# Side-chain replacements in a minibinder for ErpA

The target was the iron-sulfur cluster insertion protein ErpA from Psychromonas ingrahamii.

Target sequence: MTSEVQVEVAMPIYFSDSAANKVKGLIAEEENPNMKLRVYVTGGGCSGFSYGFTFAETANEDDTKIENAGVTLLVDPMSLQYLVGGTVDYTNGLEGSRFFVNNPNATATCGCGSSFSM

Starting binder sequence: ENYYHYNLIEYLIKITDKNGKIYRYIIFEEPHRDKNGRPFAEFIIDGKTFEFYAKDLQILAREINENGIKESKPLKITSLSGITYMVRLKRE

In silico complex, binder last:
Amino acid sequence: MTSEVQVEVAMPIYFSDSAANKVKGLIAEEENPNMKLRVYVTGGGCSGFSYGFTFAETANEDDTKIENAGVTLLVDPMSLQYLVGGTVDYTNGLEGSRFFVNNPNATATCGCGSSFSM
Amino acid sequence: ENYYHYNLIEYLIKITDKNGKIYRYIIFEEPHRDKNGRPFAEFIIDGKTFEFYAKDLQILAREINENGIKESKPLKITSLSGITYMVRLKRE
Repeated sequence: MTSEVQVEVAMPIYFSDSAANKVKGLIAEEENPNMKLRVYVTGGGCSGFSYGFTFAETANEDDTKIENAGVTLLVDPMSLQYLVGGTVDYTNGLEGSRFFVNNPNATATCGCGSSFSM
Repeated sequence: ENYYHYNLIEYLIKITDKNGKIYRYIIFEEPHRDKNGRPFAEFIIDGKTFEFYAKDLQILAREINENGIKESKPLKITSLSGITYMVRLKRE
């Protein structure tokens, strides 16, 4: 039996095609090729933590960087510990368009959808 | 209360300071309240905190919704800390 060597390193967080393509469109509309999407976790919300999305033009030295379709997702070290194994995603449905996190580490998500618990 | 007429969640807010730097944030939370119960939005972007009363942001949202446009004109808005910014909202 031959063991297959896994060359792929598991990503600490995933950046979906849908989210990356949405950011790519925003970069074009804003005419700012340096825009990067930042996801972060803060205290608060119904379940104790909340997700946030912002744009940065530069990465901090200690950021985790995930690239997809030429677009960079940034995660600070504190937030990463809550997000490991999750996916930053984007939905454009009849119920609204939004960035969101599919977080396998969450034990509950608030009914509002923007907060979670561990 | 009904602290604002238009739901701002999923709007992109663009905040331009006096030096022309543009800060961009996707609104995802309900507004906070000050000690008098007045609602305000708080955005933390690259370590900088921006706080605007919800009623000021509603002016921009009203423009978008009543005129059927995607992005508001810039409006001069003074933050809770007294600093004035040029602010736009964009829906999409």

Every structure and outcome here came from computer prediction, with nothing measured in a laboratory.

## Alanine in place of Leu12, leucine in place of Phe28

In the starting binder, Leu12 on the first strand rested against target Phe55, while loop residue Phe28 lay against target Tyr51 and Gly52. Replacing both weakened the modelled interaction. The variant could not be placed reliably on ErpA, so lost hydrophobic contact was only a possible explanation.

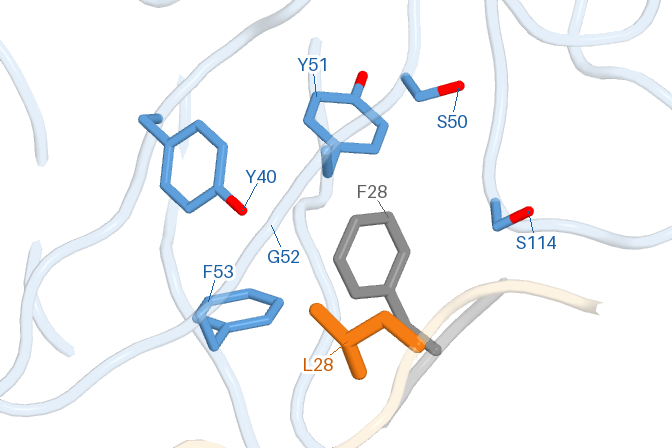
Leucine in place of Phe28, overlaid on the earlier pose, with the old side chain gray, the new one orange and target residues including Tyr51 and Gly52 blue. Dashes in these pictures mark polar contacts in a single prediction; the description keeps to bonds found in a majority of the models.

## Isoleucine in place of Tyr25

Tyr25, on the binder's second strand, touched target Tyr40 and hydrogen-bonded to it. Isoleucine alone brought a predicted loss and left the binding arrangement uncertain. It could not supply that hydrogen bond, but without a dependable structure the cause remained open.

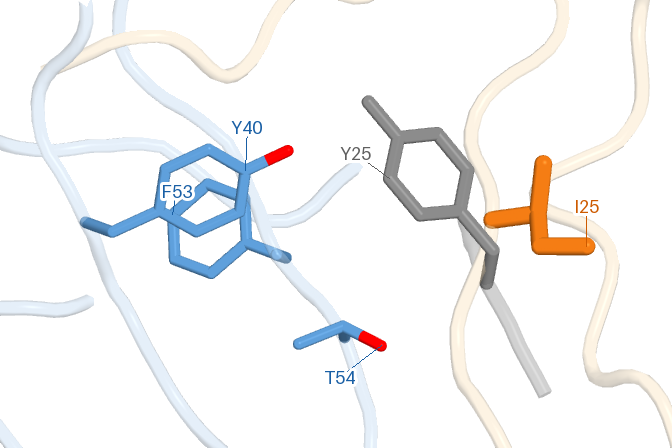
Isoleucine in place of Tyr25, overlaid on the earlier pose beside target Tyr40, Phe53 and Thr54.

## Asparagine in place of Leu12, histidine in place of Glu29

Binder Leu12 sat against target Phe55, and the binder's loop residue Glu29 grazed target Ser50. Predicted binding was reduced, leaving the starting design as the incumbent. No trustworthy pose emerged. Polar asparagine plausibly suited the phenylalanine ring poorly, though histidine may also have contributed.

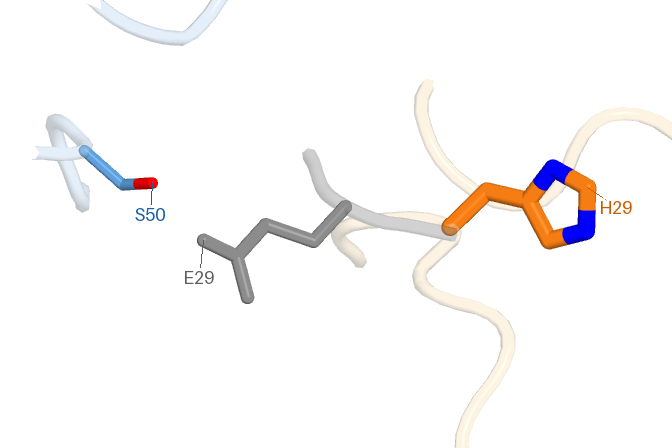
Histidine in place of binder Glu29, overlaid on the earlier pose near target Ser50.

## Leucine in place of Glu92

The binder's last residue, Glu92, held its negative charge close to target Glu29. Leucine produced a large predicted gain, and this variant became the incumbent.

Leu92 settled against target Phe99 and made a backbone hydrogen bond to target Ser97. The binder also shifted, bringing its Ile9 against target Arg98 and Cys112 and its Tyr25 against target Phe53. The replacement probably both relieved charge repulsion and gave a hydrophobic surface a matching partner.

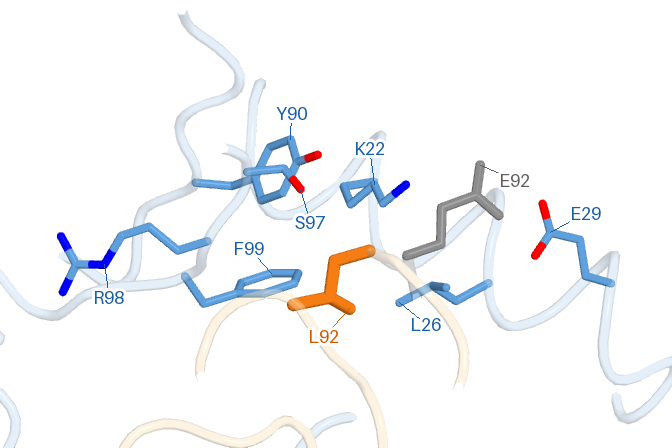
Leucine in place of Glu92, with target Glu29, Ser97 and Phe99.

## Leucine in place of Tyr25, methionine in place of Leu92

Binder Tyr25 now spanned target Tyr40, Gly52, Phe53 and Thr54, while Leu92 met target Phe99. Predicted binding was essentially unchanged, and the incumbent stayed. Leu25 kept only target Thr54, whereas Met92 reached target Leu26 and Phe99. Another flexible hydrophobic residue seemed acceptable at the terminus, although opposing effects could have cancelled.

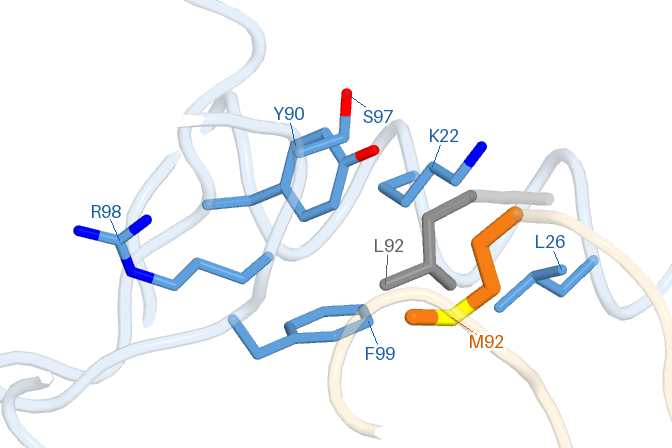
Methionine in place of Leu92, with target Lys22, Leu26 and Phe99.

## Glutamine in place of Tyr25, alanine in place of Glu30

Binder Tyr25 hydrogen-bonded to target Tyr40. In a binder loop, Glu30 touched target Gly111 and made a backbone hydrogen bond to target Ser114. The pair of replacements was predicted to weaken binding. Both hydrogen bonds survived, but packing at both positions thinned, and neither replacement could be singled out.

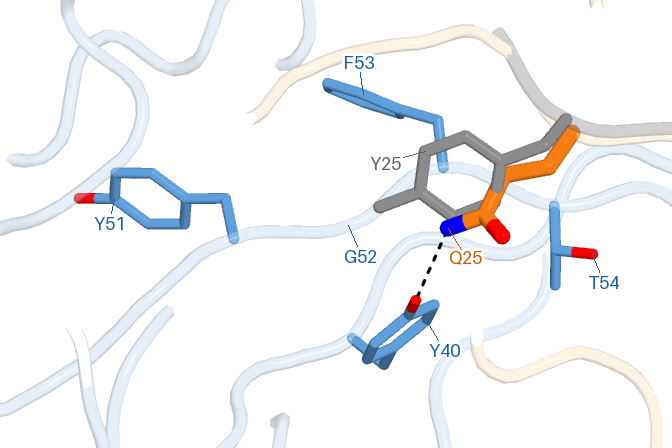
Glutamine in place of Tyr25, with target Tyr40, Phe53 and Thr54.

## Lysine in place of Glu29, methionine in place of Glu30

Binder Glu29 brushed target Cys112 and Ser114, and its neighbor Glu30 contacted target Gly111 and Ser114. The modelled interaction got weaker. Lys29 made only glancing contacts, and Met30 found no lasting partner. Removing two negative charges may have disturbed how this loop sat against ErpA.

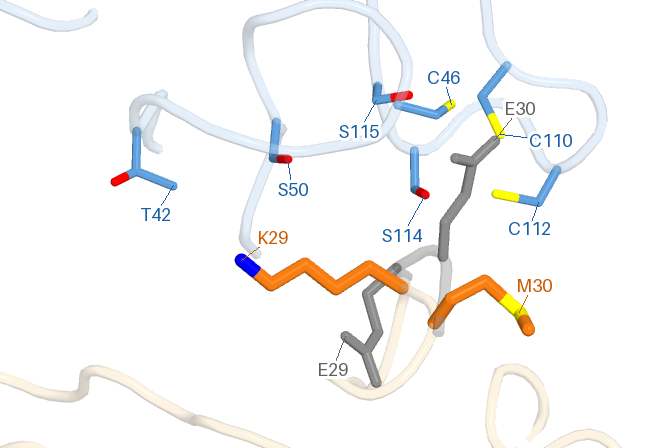
Lysine and methionine in place of binder Glu29 and Glu30, near target Ser50, Cys112 and Ser114.

## Tyrosine in place of Arg24, phenylalanine in place of Ile44

On the binder's second strand, Arg24 formed a salt bridge with target Glu30 and lay against target Met35 and Phe55. Ile44, on the fourth strand, made a backbone hydrogen bond to target Tyr40.

Predicted binding held about level, so neither replacement was kept. Tyr24 preserved the packing and hydrogen-bonded to target Glu30, perhaps substituting for the salt bridge. Phe44 made no consistent contact.

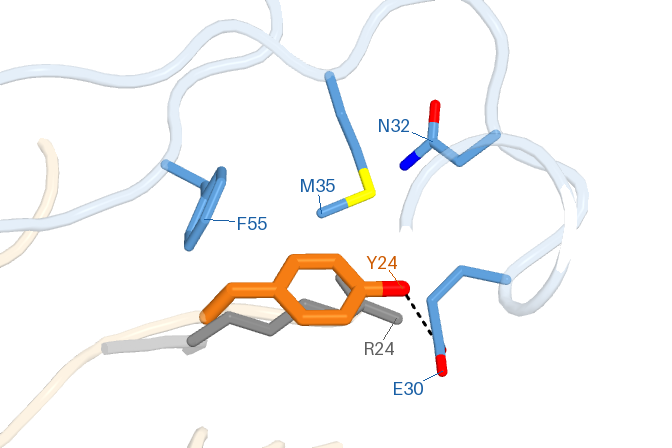
Tyrosine in place of Arg24, with target Glu30, Met35 and Phe55.

## Arginine in place of Glu29, valine in place of Glu30

Binder Glu29 lay at the fringe of target Cys112 and Ser114, while binder Glu30 engaged target Gly111 and Ser114. The result was a predicted loss. Arg29 gained a hydrogen bond to target Ser50 and contact with Ser114, but Val30 disengaged. The added contacts apparently could not offset the loop's altered charge or shape.

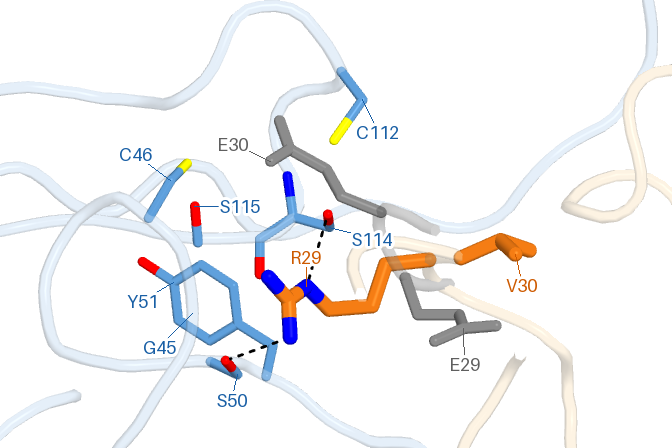
Arginine and valine in place of binder Glu29 and Glu30, near target Ser50, Cys112 and Ser114.

## Arginine in place of Glu10, tryptophan in place of Arg24

Glu10, on the binder's first strand, skimmed target Glu95, Gly96 and Ser97, and binder Arg24 paired with target Glu30. This variant reduced predicted binding. Arg10 hydrogen-bonded to the backbone of target Glu95. Trp24 covered target Met35, Phe55 and Glu57 but offered target Glu30 no polar bond, a plausible source of the loss.

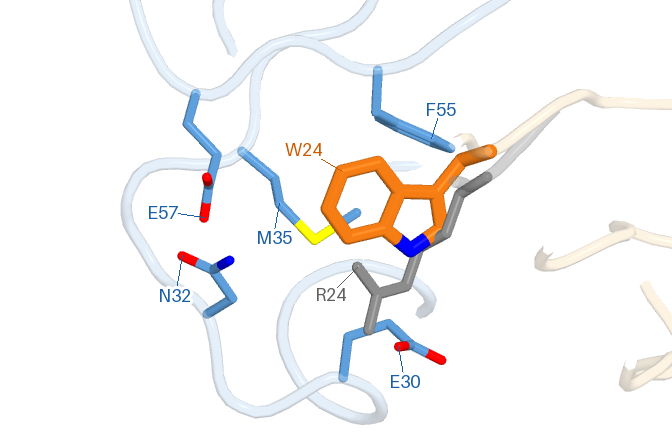
Tryptophan in place of Arg24, with target Glu30, Met35, Phe55 and Glu57.

## Threonine in place of Tyr25, tyrosine in place of Ile26

Binder Tyr25 lay across target Tyr40 and Gly52 through Thr54. Beside it, Ile26 paired backbone to backbone with target Phe53 and nestled among target Phe53, Phe55 and Phe99. The modelled interaction became much weaker.

Thr25 hydrogen-bonded to target Thr54. Tyr26 reached target Arg98 but lost Phe55 and the backbone pairing, suggesting that its larger ring disrupted the fit between strands. Threonine's share was not isolated.

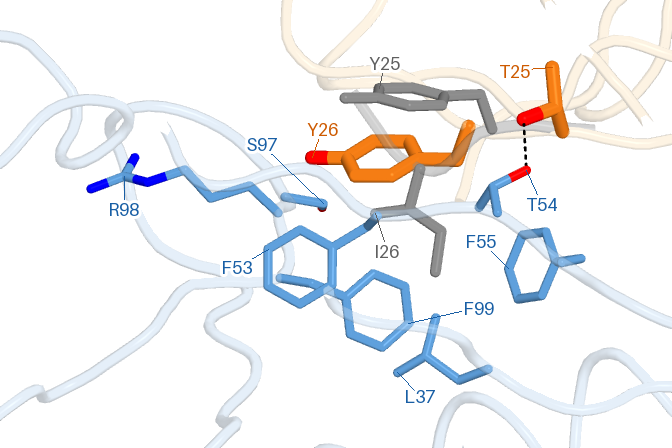
Threonine and tyrosine in place of Tyr25 and Ile26, with target Phe53, Thr54, Phe55 and Phe99.

## Glycine in place of Glu10, alanine in place of Tyr25

Binder Glu10 only grazed target Glu95 through Ser97, whereas Tyr25 had broad packing and a hydrogen bond to target Tyr40. Predicted binding improved, and both replacements joined Leu92 in the incumbent.

Gly10 had no stable contact, and Ala25 touched only target Thr54. However, binder Glu29, Ile44 and Ile45 gained packing against target Ser50, Tyr40 and Thr54, respectively. Trimming side chains may have let these residues approach, though the credit belonged to the pair.

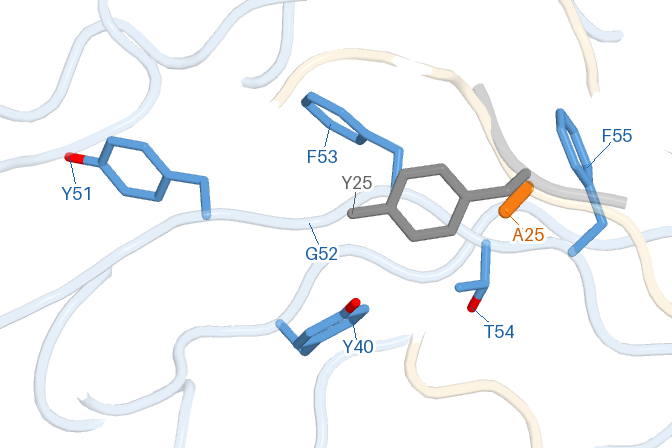
Alanine in place of Tyr25, with target Tyr40, Phe53 and Thr54.

## Leucine in place of Ile9, glutamine in place of Glu30

In the binder's loops, Ile9 lightly touched target Cys112 and Glu30 retained its backbone hydrogen bond to target Ser114. There was no appreciable predicted change, and the incumbent remained. Neither new residue held a contact, while binder Pro31 gained one with target Gly45. The Ser114 bond therefore appeared dispensable here.

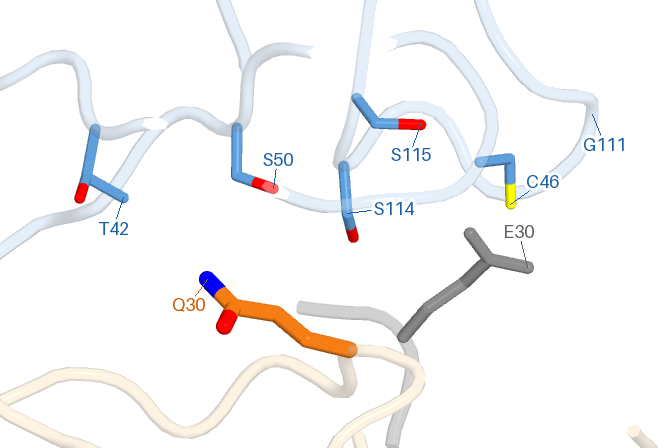
Glutamine in place of binder Glu30, near target Gly111 and Ser114.

## Asparagine in place of Leu12, glutamine in place of Lys90

Binder Leu12 leaned on target Phe55, and Lys90, on the seventh strand, formed salt bridges with target Glu29 and Glu30. A large predicted loss followed. Asn12 and Gln90 scarcely reached those partners. The neutral amides probably sacrificed hydrophobic packing and charge attraction together.

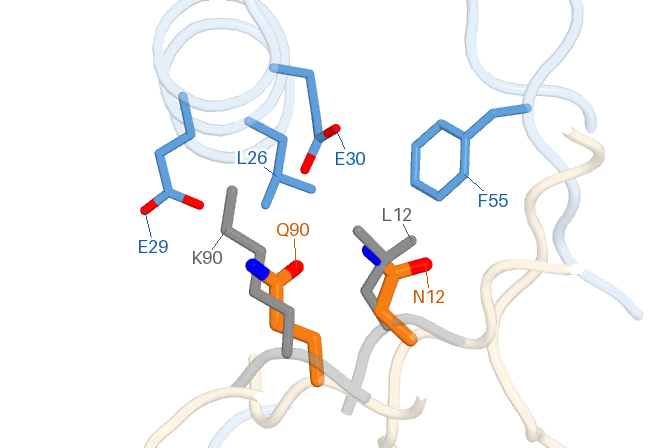
Asparagine and glutamine in place of Leu12 and Lys90, with target Glu29, Glu30 and Phe55.

## Tyrosine in place of Ala25, histidine in place of Glu30

Binder Ala25 touched target Thr54, and binder Glu30 had its backbone bond to target Ser114. These replacements were predicted to weaken binding. The restored Tyr25 met target Tyr40, Gly52 and Phe53 without its former hydrogen bond, and His30 met target Cys112. Binder Glu29 lost its packing against target Ser50, but the contacts gave no clear explanation.

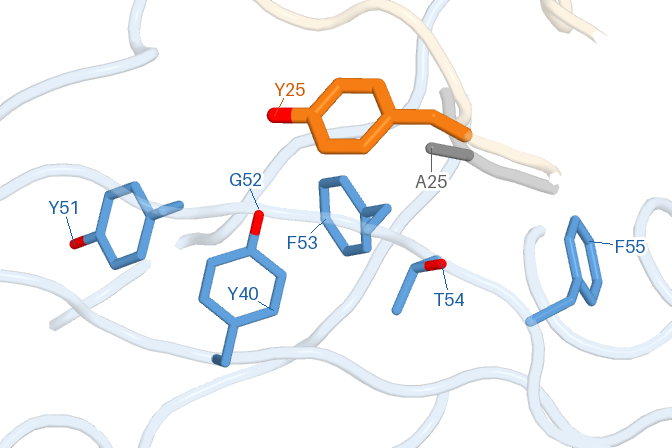
Tyrosine in place of Ala25, with target Tyr40, Gly52 and Phe53.

## Glutamine in place of Ile44, tyrosine in place of Lys90

Binder Ile44 engaged target Tyr40 through packing and a backbone hydrogen bond, while Lys90 bridged target Glu29 and Glu30. Predicted binding was reduced. Gln44 only brushed target Tyr40 and Thr54. The binder's Tyr90 touched target Leu26 and hydrogen-bonded to target Glu29, probably a poor exchange for the salt bridges, although either replacement could have mattered.

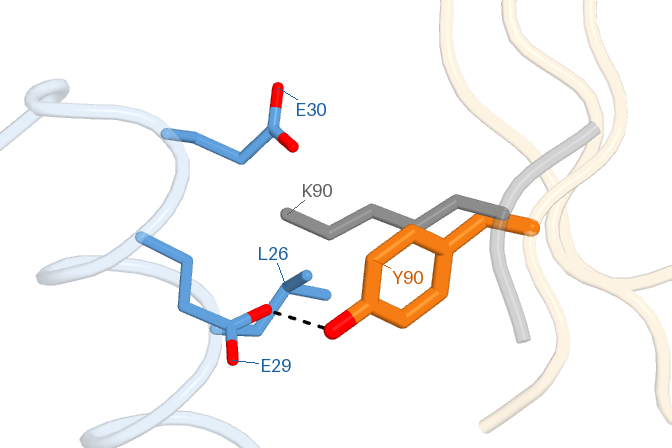
Tyrosine in place of Lys90, with target Leu26, Glu29 and Glu30.

## Alanine in place of Phe28, proline in place of Ile44

Binder Phe28 now contacted target Tyr51, Phe53, Phe99, Phe100, Gly113 and Ser114, and Ile44 still met target Tyr40. The modelled interaction got stronger, making this variant the incumbent.

Ala28 kept only target Phe53, and Pro44 rested on target Tyr40 without the hydrogen bond. Elsewhere, binder Leu12 reached target Glu30 and binder Leu92 reached target Tyr90. Less bulk or proline's rigidity may have improved the overall seating, but the local contacts did not explain the gain.

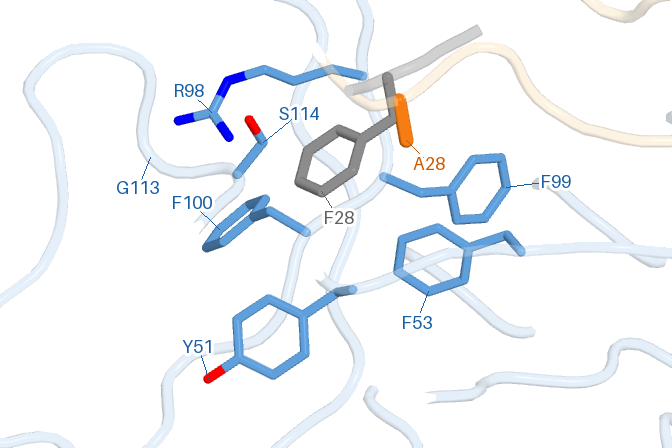
Alanine in place of Phe28, with target Tyr51, Phe53, Phe99 and Phe100.

## What ErpA wanted from a binder

That last variant was the best overall, with a confidently modelled interface and far stronger predicted binding than the start. It carried glycine in place of Glu10, alanines in place of Tyr25 and Phe28, proline in place of Ile44 and leucine in place of Glu92.

Final binder sequence: ENYYHYNLIGYLIKITDKNGKIYRAIIAEEPHRDKNGRPFAEFPIDGKTFEFYAKDLQILAREINENGIKESKPLKITSLSGITYMVRLKRL

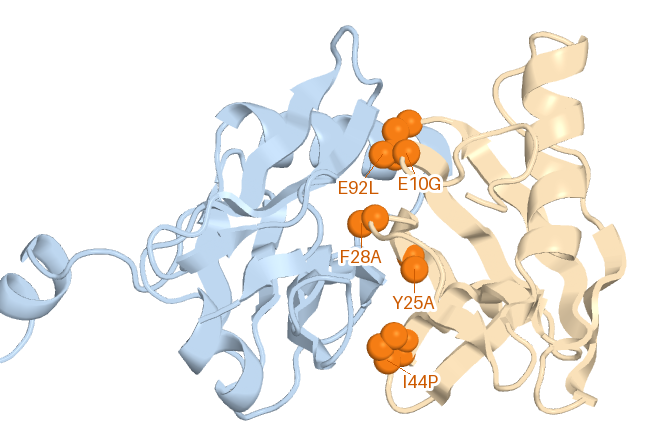
The final complex, with the target pale blue, the binder pale orange and side chains that differ from the start as orange spheres.

The predictions favored a binder strand paired with target Phe53 and Phe55, with aliphatic side chains covering the target's phenylalanines: Leu12, Ile26 and a hydrophobic residue at position 92. Leucine there was the only gain traced to a single replacement. Alongside, they favored positive charges at binder Lys14, Arg24, Lys70 and Lys90, facing Glu29 and Glu30 on the target's helix. Lys14 and Lys70 were never varied, and a hydrogen-bonding tyrosine appeared tolerable at position 24.

Compact residues at binder positions 10, 25, 28 and 44 were favored in the pairs tried, although intermediate sizes at 25 and 28 brought no gain. Mostly on the evidence of paired replacements, the predictions argued against an acid at binder position 92, a small or polar residue at 12, a bulky ring at 26, a neutral residue at 90, or removing both loop acids at 29 and 30.